Mutating an antibody against a small molybdopterin converting factor subunit

The target is subunit 1 of molybdopterin converting factor from Coprothermobacter, a member of a family of small sulfur carriers used in making the molybdenum cofactor. The site covers several strands, the helices and loops beside them, and a C-terminal tail ending in a pair of glycines.

The target sequence: MRITVQINDYFNRYGVRSGEIELPAGATVADLLKSLGIPLSEIGFVVRNSTVLKETEQLRDGDVVLILPFVLGG

The starting antibody Fv: VH: QVQLVQSEAEVKKPGSSVKVSCKASGGSSKNYFDSWVRQAPGQGLEWMGGILTPRDTTNYAQKFQGRVTITADKSTSTAYMELSSLRSEDTAVYYCARIQVIISEGRVTLQQYWGQGTLVTVSS VL: DIQMTQSPSSLSASVGDRVTITCRASQSIEKHLNWYQQKPGKAPKLLIYAASNRASGVPSRFSGSGSGTDFTLTISSLQPEDFATYYCQQYYSSERTFGQGTKVEIK

Co-folded model of the target and the binder:
Amino acid sequence: MRITVQINDYFNRYGVRSGEIELPAGATVADLLKSLGIPLSEIGFVVRNSTVLKETEQLRDGDVVLILPFVLGG
Amino acid sequence: QVQLVQSEAEVKKPGSSVKVSCKASGGSSKNYFDSWVRQAPGQGLEWMGGILTPRDTTNYAQKFQGRVTITADKSTSTAYMELSSLRSEDTAVYYCARIQVIISEGRVTLQQYWGQGTLVTVSS
Amino acid sequence: DIQMTQSPSSLSASVGDRVTITCRASQSIEKHLNWYQQKPGKAPKLLIYAASNRASGVPSRFSGSGSGTDFTLTISSLQPEDFATYYCQQYYSSERTFGQGTKVEIK
Repeated sequence: MRITVQINDYFNRYGVRSGEIELPAGATVADLLKSLGIPLSEIGFVVRNSTVLKETEQLRDGDVVLILPFVLGG
Repeated sequence: QVQLVQSEAEVKKPGSSVKVSCKASGGSSKNYFDSWVRQAPGQGLEWMGGILTPRDTTNYAQKFQGRVTITADKSTSTAYMELSSLRSEDTAVYYCARIQVIISEGRVTLQQYWGQGTLVTVSS
Repeated sequence: DIQMTQSPSSLSASVGDRVTITCRASQSIEKHLNWYQQKPGKAPKLLIYAASNRASGVPSRFSGSGSGTDFTLTISSLQPEDFATYYCQQYYSSERTFGQGTKVEIK
């Protein structure tokens, strides 16, 4: 399945950029974060539409996901 | 509008612990970052640590690592800061601060609130 | 940790003066810097976020600038209600740090 990832520019320090990513069917938010190589301690929120997703949430084909850092806003 | 109300002032003996509460009212968001900041008399602000809800990710200032524990009760929108092995140098006003994360239509809005402060006095 | 150094530590100025306070980070923090105002006996109040953006309800006489390591808070025309202590704070790292503070006294 194909997921569109919108990466906060804070994560450029890990070499991660916005774009599309291919994941196995049934992949979770945790699987996405692992494939991106972002340390879990750096993650603040993972957002689909208006909803903050748990790490166990399954992704769907065509999902647009926003990834925000822990250090967001102070 | 969100209000943060902290527990009352406390007087503690050296070697004991204190647990300060910070209850939010008037907000509906379950996505927030709560920080604890202290200020000794006549001194500047000192960040102690914080907790990110709903993931419950904690981070502590190196100075307080091992003595501070920050927790949250999401059902009551209440944060707690516990400081152990108290010394006279821990006499300070302890503030909680919340960054509330509001997500709508792919946009993220941040709103910041502060509690009134809790005086903790450590004296023999 | 990232050390934040403010200057001056205190200043006295007259109503209507332009006041400038600086904050220097020990390493680049990009624009991840807040400015706070604190009046005696009160909690801090956010003035500026992300180095240059005024928080809601903050008068336009307050402005922030800078990026990297050097940051400035400017009060273009000091008012009597601006008597306070001002703090910068970095949030580039998980361990946030404040500057030591700058006390502004009105002559």

Antibody residues are marked HC for the heavy chain or LC for the light chain, and unmarked residues belong to the target. Numbering is sequential along each chain. All structures and outcomes here are computed predictions, and none comes from an assay.

At the start, the HC loops lie over Phe45, Phe70 and their neighbors, while CDR-H3 and CDR-L3 meet the tail from Val71 to Gly74. A script chooses the mutations, and each candidate is built on and compared with the best design so far, called the template.

The first candidate is HC N31M, in CDR-H1, where the asparagine rests against Phe45. Predicted binding is improved, and this becomes the template. The methionine keeps Phe45 and reaches Val52, and HC Pro54 now meets both, although HC Glu105 loses its backbone hydrogen bond to Ser50. A flexible, nonpolar side chain probably suits this greasy patch better than an amide.

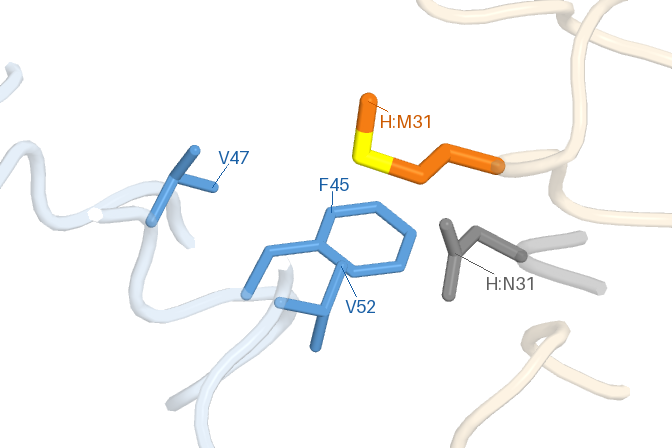
HC N31M beside Phe45, Val47 and Val52, with the old side chain gray, the new one orange and target residues blue. Each close-up shows one of several predicted models, with close polar atoms joined by dashes; the description keeps to bonds found in a majority of the models.

LC R96H replaces a CDR-L3 arginine that lies against Val71 and Gly74 and hydrogen bonds to the Gly74 backbone. The candidate is far inferior by the score and is dropped. It yields no reliable model of the complex, so contacts cannot explain the result. One guess is that a rigid, polar ring fits poorly beside the tail.

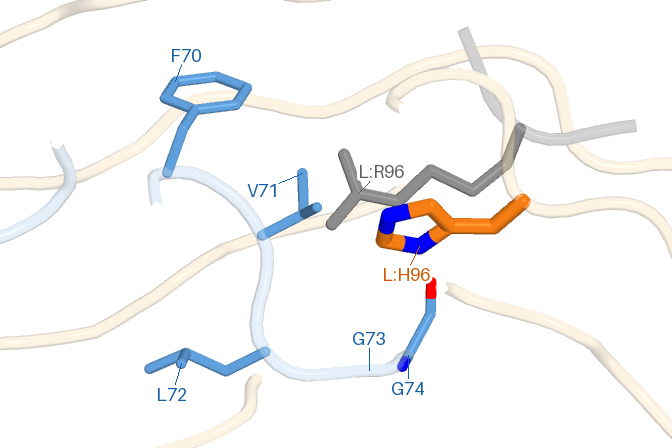
LC R96H with the target stretch from Phe70 to Gly74.

HC M31V exchanges the methionine covering Phe45 and Val52 for valine. Predicted binding is reduced, and the methionine stays. The antibody cannot be placed with confidence, but valine is short and branches close to the backbone, so its shape may be unsuitable even though it is nonpolar.

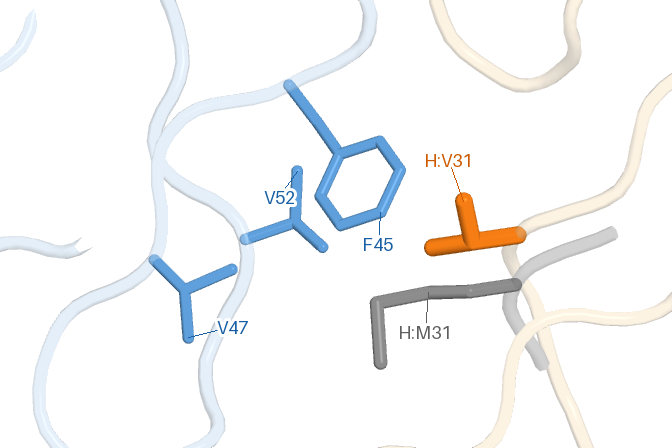
HC M31V near Phe45, Val47 and Val52.

In CDR-H2, HC P54L changes the proline that also touches Phe45 and Val52. This candidate is superior by the score and takes over as the template. Leucine keeps the same partners, while HC Arg55 loses a hydrogen bond to the Ile43 backbone and LC Ser94 leaves Phe70. The contacts alone do not account for the gain, though leucine may cover the patch more fully or let the loop relax.

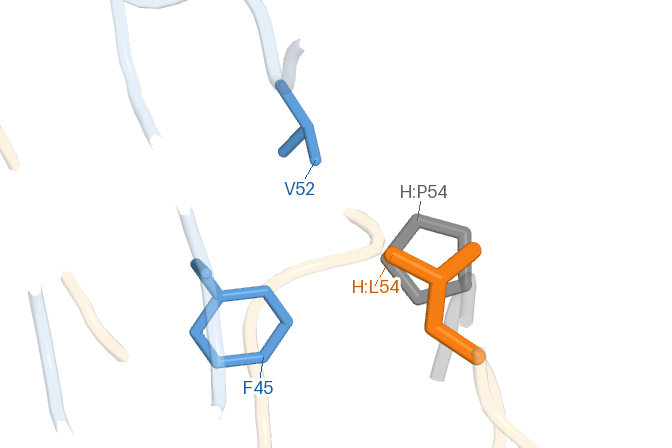
HC P54L next to Phe45 and Val52.

HC Y32R alters a CDR-H1 tyrosine that only grazes Phe45. Predicted binding is sharply reduced, so the tyrosine is retained. No dependable pose emerges. Since the ring has so little target contact, it may matter chiefly as a support for its own loop, a job that a flexible, charged arginine could do poorly.

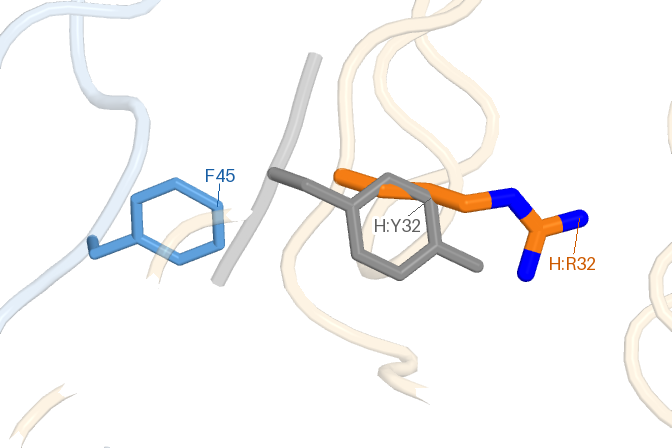
HC Y32R with Phe45.

The next candidate combines HC F33I + HC I103V + LC H32F. In the template, HC Phe33 sits on Phe70, HC Ile103 in CDR-H3 sits on Val47, and LC His32 in CDR-L1 brushes Asp9, Tyr10 and Arg13. The combination is superior by the score, and all three mutations are carried forward.

HC Ile33 now bridges Phe45 and Phe70. HC Val103 touches Val47, Ser50 and Leu66 and makes a backbone hydrogen bond to Ser50, while LC Phe32 settles against Asp9 and Tyr10. The smaller HC side chains may let their loops sit closer, but no single mutation can be given the credit.

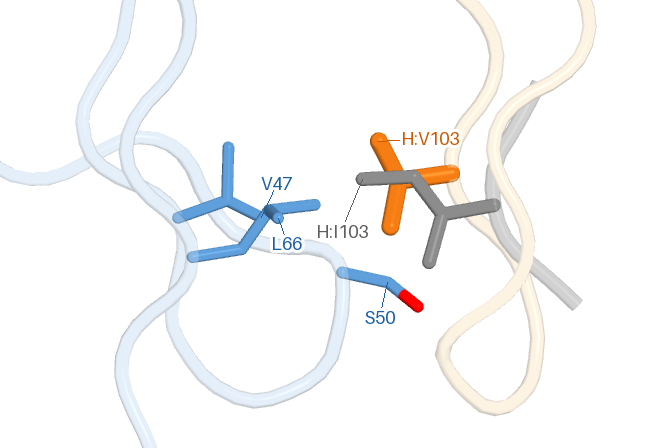
HC I103V among Val47, Ser50 and Leu66.

HC K30L + HC I51L + LC Y91H changes a lysine resting on Val52, an isoleucine at the fringe of Phe70, and a tyrosine lying against Val71, Gly73 and Gly74. By the score it is far inferior, and the set is discarded. HC Leu30 finds no lasting partner, HC Leu51 remains at the fringe, and HC Val103 loses Leu66. LC His91 keeps Gly73 and hydrogen bonds to the Val71 backbone but gives up Gly74. Thinner cover of the tail is a plausible cause, although the mutations cannot be separated.

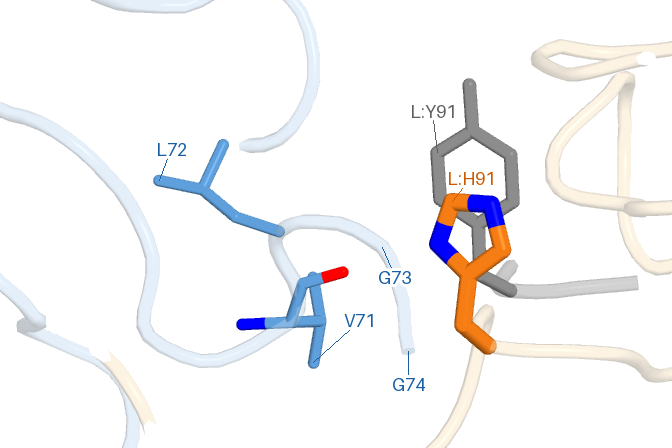
LC Y91H beside Val71, Leu72, Gly73 and Gly74.

HC G106N adds a side chain to a CDR-H3 glycine that has no consistent contact with the target. Predicted binding is essentially unchanged, and the template stands. The asparagine only skims Gln6, Val64 and Leu66, which suggests there is room here but little for an amide to grip.

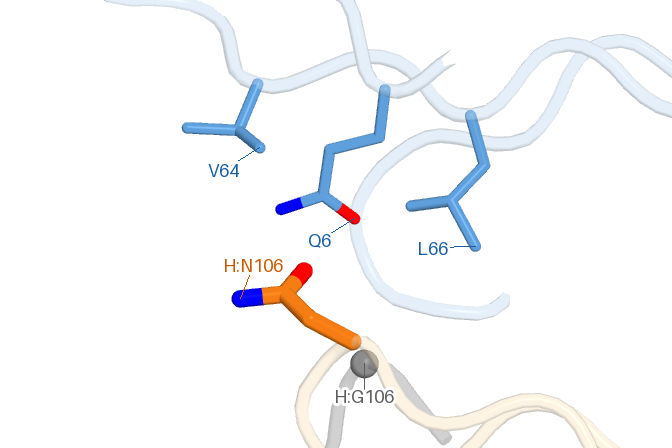
HC G106N near Gln6, Val64 and Leu66.

HC L52N puts an amide in place of the CDR-H2 leucine that touches Gly44, Phe45 and Phe70. Predicted binding is greatly reduced, and the leucine stays. The asparagine hydrogen bonds to the Ile43 and Gly44 backbones and still meets Gly44 and Phe70, but it loses Phe45 and the pose shifts. HC Met31 moves off Phe45 and onto Lys54, and the CDR-H3 contacts rearrange, with some lost along the tail. The new hydrogen bonds apparently cannot replace nonpolar bulk between the aromatic rings.

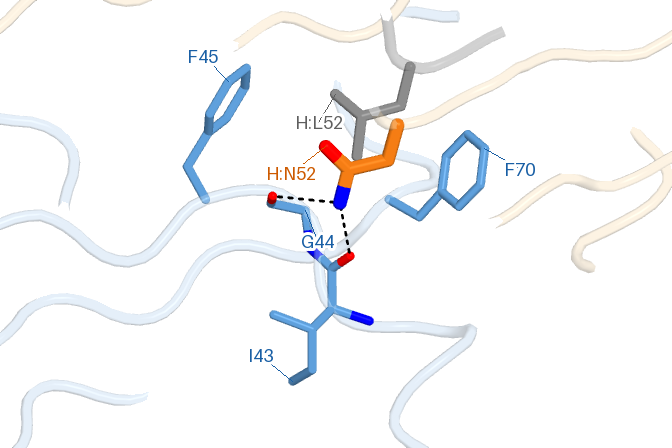
HC L52N with Ile43, Gly44, Phe45 and Phe70.

With LC R96L, the arginine that holds Val71 and Gly74 becomes leucine. The candidate is about level by the score and is not adopted. Leucine touches Gly73 instead, and HC Ser35 supplies a hydrogen bond to the Gly74 backbone. Other contacts trade places too: HC Ile33 gains Leu72 as HC Val101 loses it, and LC Asn34 loses its bond to Gly73. The arginine's charge and hydrogen bond thus seem dispensable when neighbors compensate, so histidine's poor showing may reflect its shape.

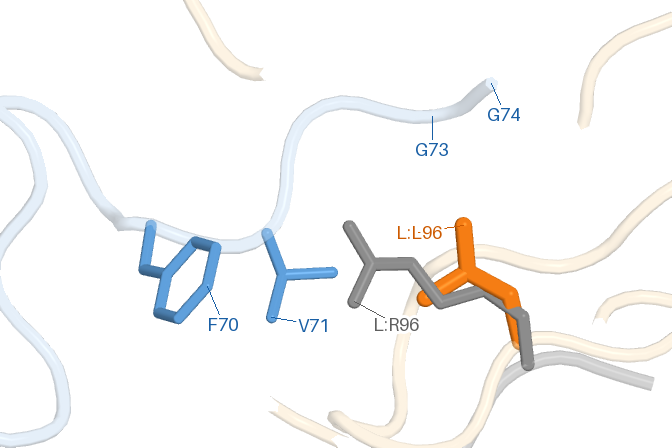
LC R96L beside Phe70, Val71, Gly73 and Gly74.

HC M31F + HC I33L + HC I99L changes the methionine on Phe45 and Val52, the isoleucine between Phe45 and Phe70, and a CDR-H3 isoleucine against Gly73 and Gly74. The result is far inferior by the score, and none of these is kept. There is no trustworthy pose to show which is responsible. All the replacements are nonpolar, which suggests that shape matters in at least one of these places.

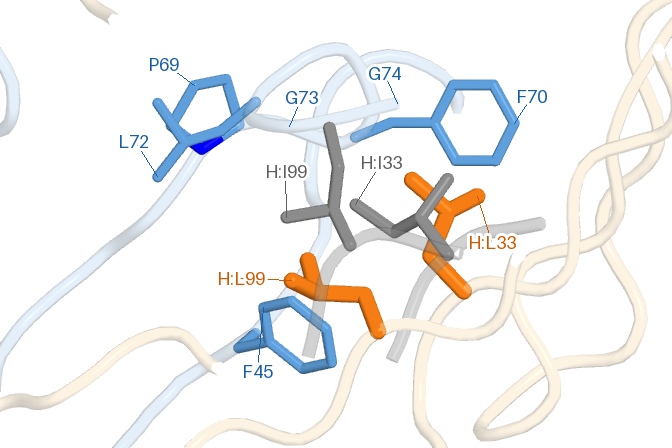
HC I33L and HC I99L with Phe45, Pro69, Phe70, Leu72, Gly73 and Gly74.

HC L52S returns to the leucine on Gly44, Phe45 and Phe70, this time with serine. Predicted binding is heavily reduced, leaving the template as it is. Serine retains only Phe70. LC Tyr92 gains a backbone hydrogen bond to Tyr10, but HC Ile99, HC Val101 and LC Asn34 each lose a contact with the tail. Together with the asparagine result, this suggests that the leucine helps seat the whole antibody.

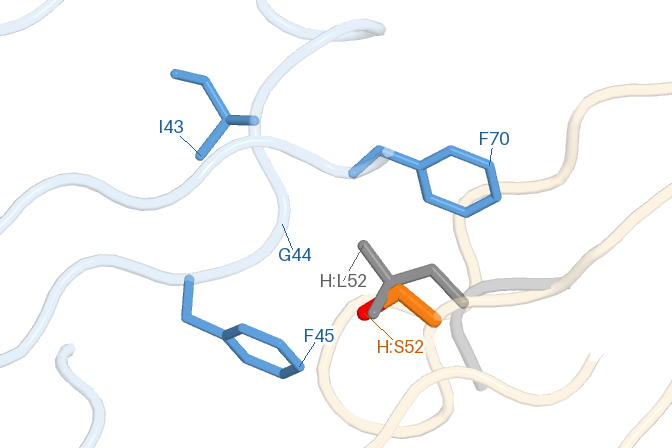
HC L52S with Ile43, Gly44, Phe45 and Phe70.

HC K30E reverses the charge of the CDR-H1 lysine that leans on Val52. Predicted binding is much the same, and the lysine remains. The glutamate leaves Val52 and only brushes Phe45. Neither the charge nor that contact seems important, which also points, without proof, toward the other mutations that accompanied HC K30L.

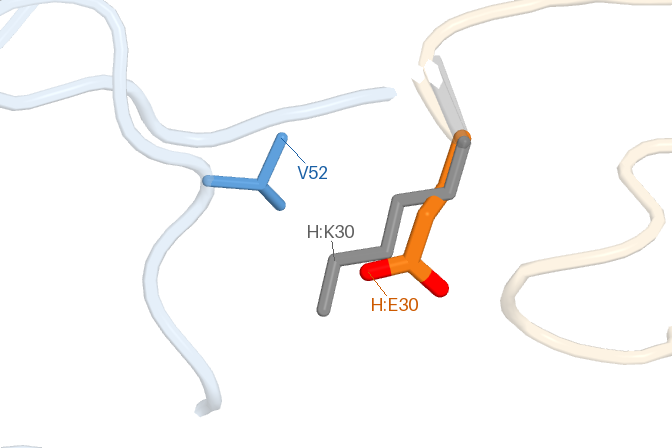
HC K30E near Val52.

HC T58Y enlarges a CDR-H2 threonine that makes glancing contact with Phe70. The score rates it about equal, so the template is kept. The tyrosine is just as marginal to Phe70, although HC Arg55 regains its hydrogen bond to Ile43. The added ring probably points away from any useful surface.

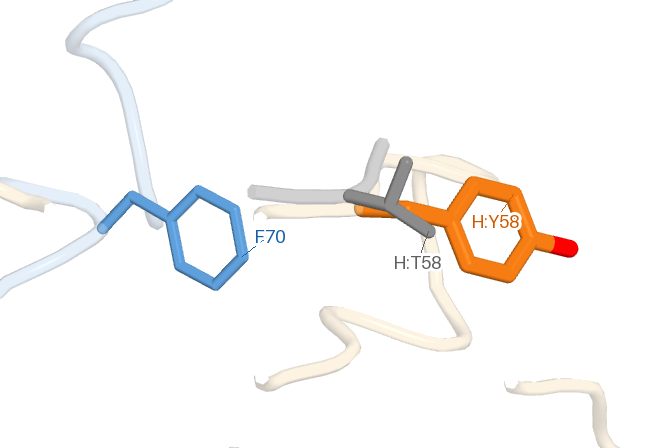
HC T58Y with Phe70.

HC G50M introduces a long side chain at the base of CDR-H2, where the glycine is only just in touch with Phe70. This candidate is inferior by the score and is set aside. Methionine does press against Phe70, so the added contact does not explain the outcome. It may crowd a space that glycine leaves open.

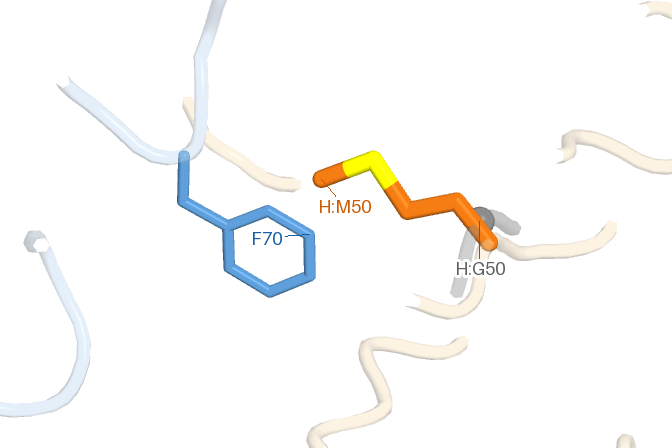
HC G50M next to Phe70.

HC T58K places a positive charge at the threonine on the edge of Phe70. Predicted binding is about unchanged, and threonine stays. The lysine also makes little contact, and HC Val103 loses its packing against Ser50. With both a ring and a charge tolerated, this position likely faces mostly solvent.

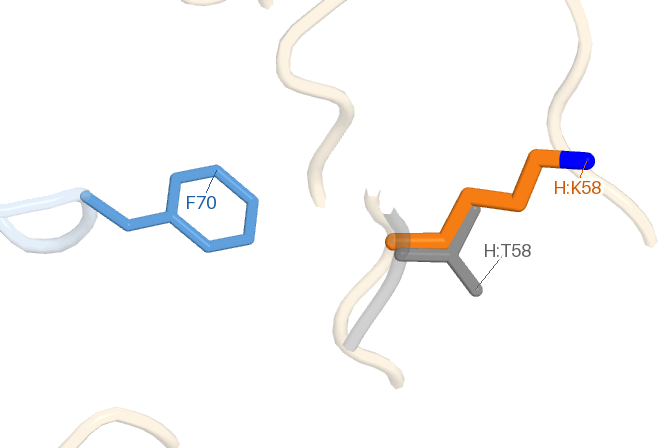
HC T58K with Phe70.

LC Y92F removes the hydroxyl from a CDR-L3 tyrosine that lies against Arg13 and shares a backbone hydrogen bond with it. The candidate is comparable by the score and is not carried forward. Phenylalanine preserves both interactions, while HC Val103 again slips from Ser50. The ring and backbone appear to do the work here.

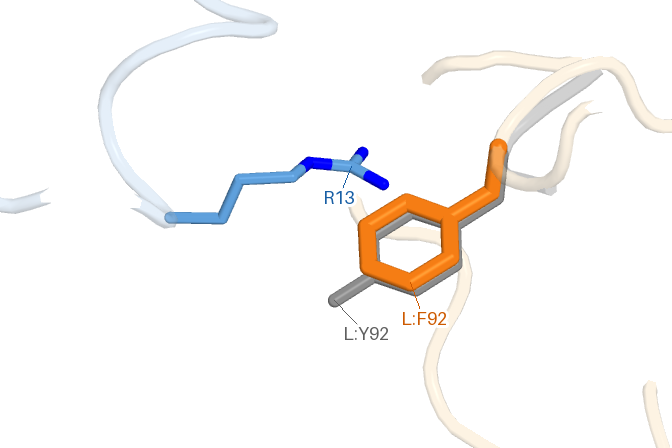
LC Y92F beside Arg13.

HC T57L changes another CDR-H2 threonine, which in the template scarcely reaches Phe70. Predicted binding is improved, and the candidate becomes the template. Leucine lies against both Ser41 and Phe70, HC Arg55 recovers its hydrogen bond to the Ile43 backbone, and LC Tyr92 gains a backbone bond to Tyr10. The longer nonpolar side chain likely fills a gap at the rim of the site.

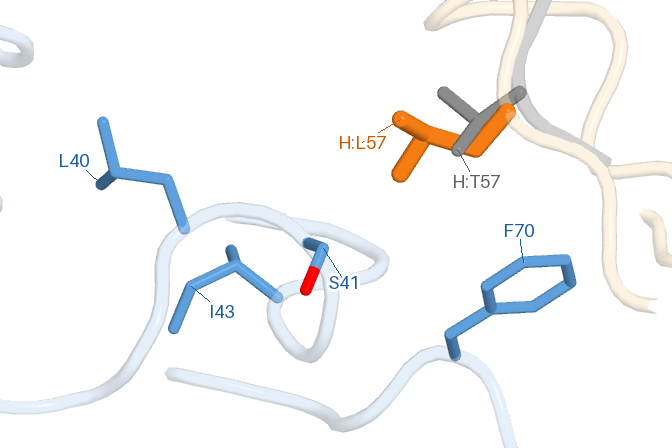
HC T57L among Leu40, Ser41, Ile43 and Phe70.

The best design overall carries HC N31M + HC F33I + HC P54L + HC T57L + HC I103V + LC H32F. It is far superior to the start by the score, and its interface is modelled with confidence.

Its sequence: VH: QVQLVQSEAEVKKPGSSVKVSCKASGGSSKMYIDSWVRQAPGQGLEWMGGILTLRDLTNYAQKFQGRVTITADKSTSTAYMELSSLRSEDTAVYYCARIQVIVSEGRVTLQQYWGQGTLVTVSS VL: DIQMTQSPSSLSASVGDRVTITCRASQSIEKFLNWYQQKPGKAPKLLIYAASNRASGVPSRFSGSGSGTDFTLTISSLQPEDFATYYCQQYYSSERTFGQGTKVEIK

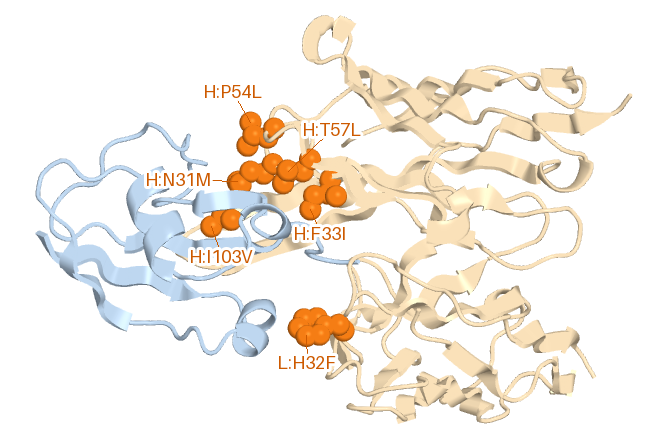
The final complex, with the target pale blue, the antibody pale orange and side chains that differ from the start as orange spheres.

For this target, the predictions favor well-fitted nonpolar side chains around Phe45, Val52 and Phe70. HC Leu52 and HC Ile33 bridge the aromatic rings, HC Met31 and HC Leu54 cover Phe45 and Val52, and HC Leu57 extends the packing to Ser41. Alongside them, HC Arg55 bonds to the Leu40 and Ile43 backbones and forms a salt bridge with Glu55.

The favored design holds the tail with HC Ile99, HC Val101, HC Leu110 and LC Tyr91, plus hydrogen bonds from LC Asn34 and LC Arg96, though leucine can stand in for the latter. HC Val103 and HC Val108 cover the strands at Val47, Leu66 and Leu68, and aromatic rings at LC 32 and LC 92 meet Tyr10 and Arg13. Several of these positions were never varied alone, so their individual roles are less certain.

The substitutions tried alone at HC 30, HC 58 and HC 106 make little predicted difference. The predictions argue against small polar residues at HC 52, valine at HC 31, arginine at HC 32, methionine in place of HC Gly50, and histidine at LC 96.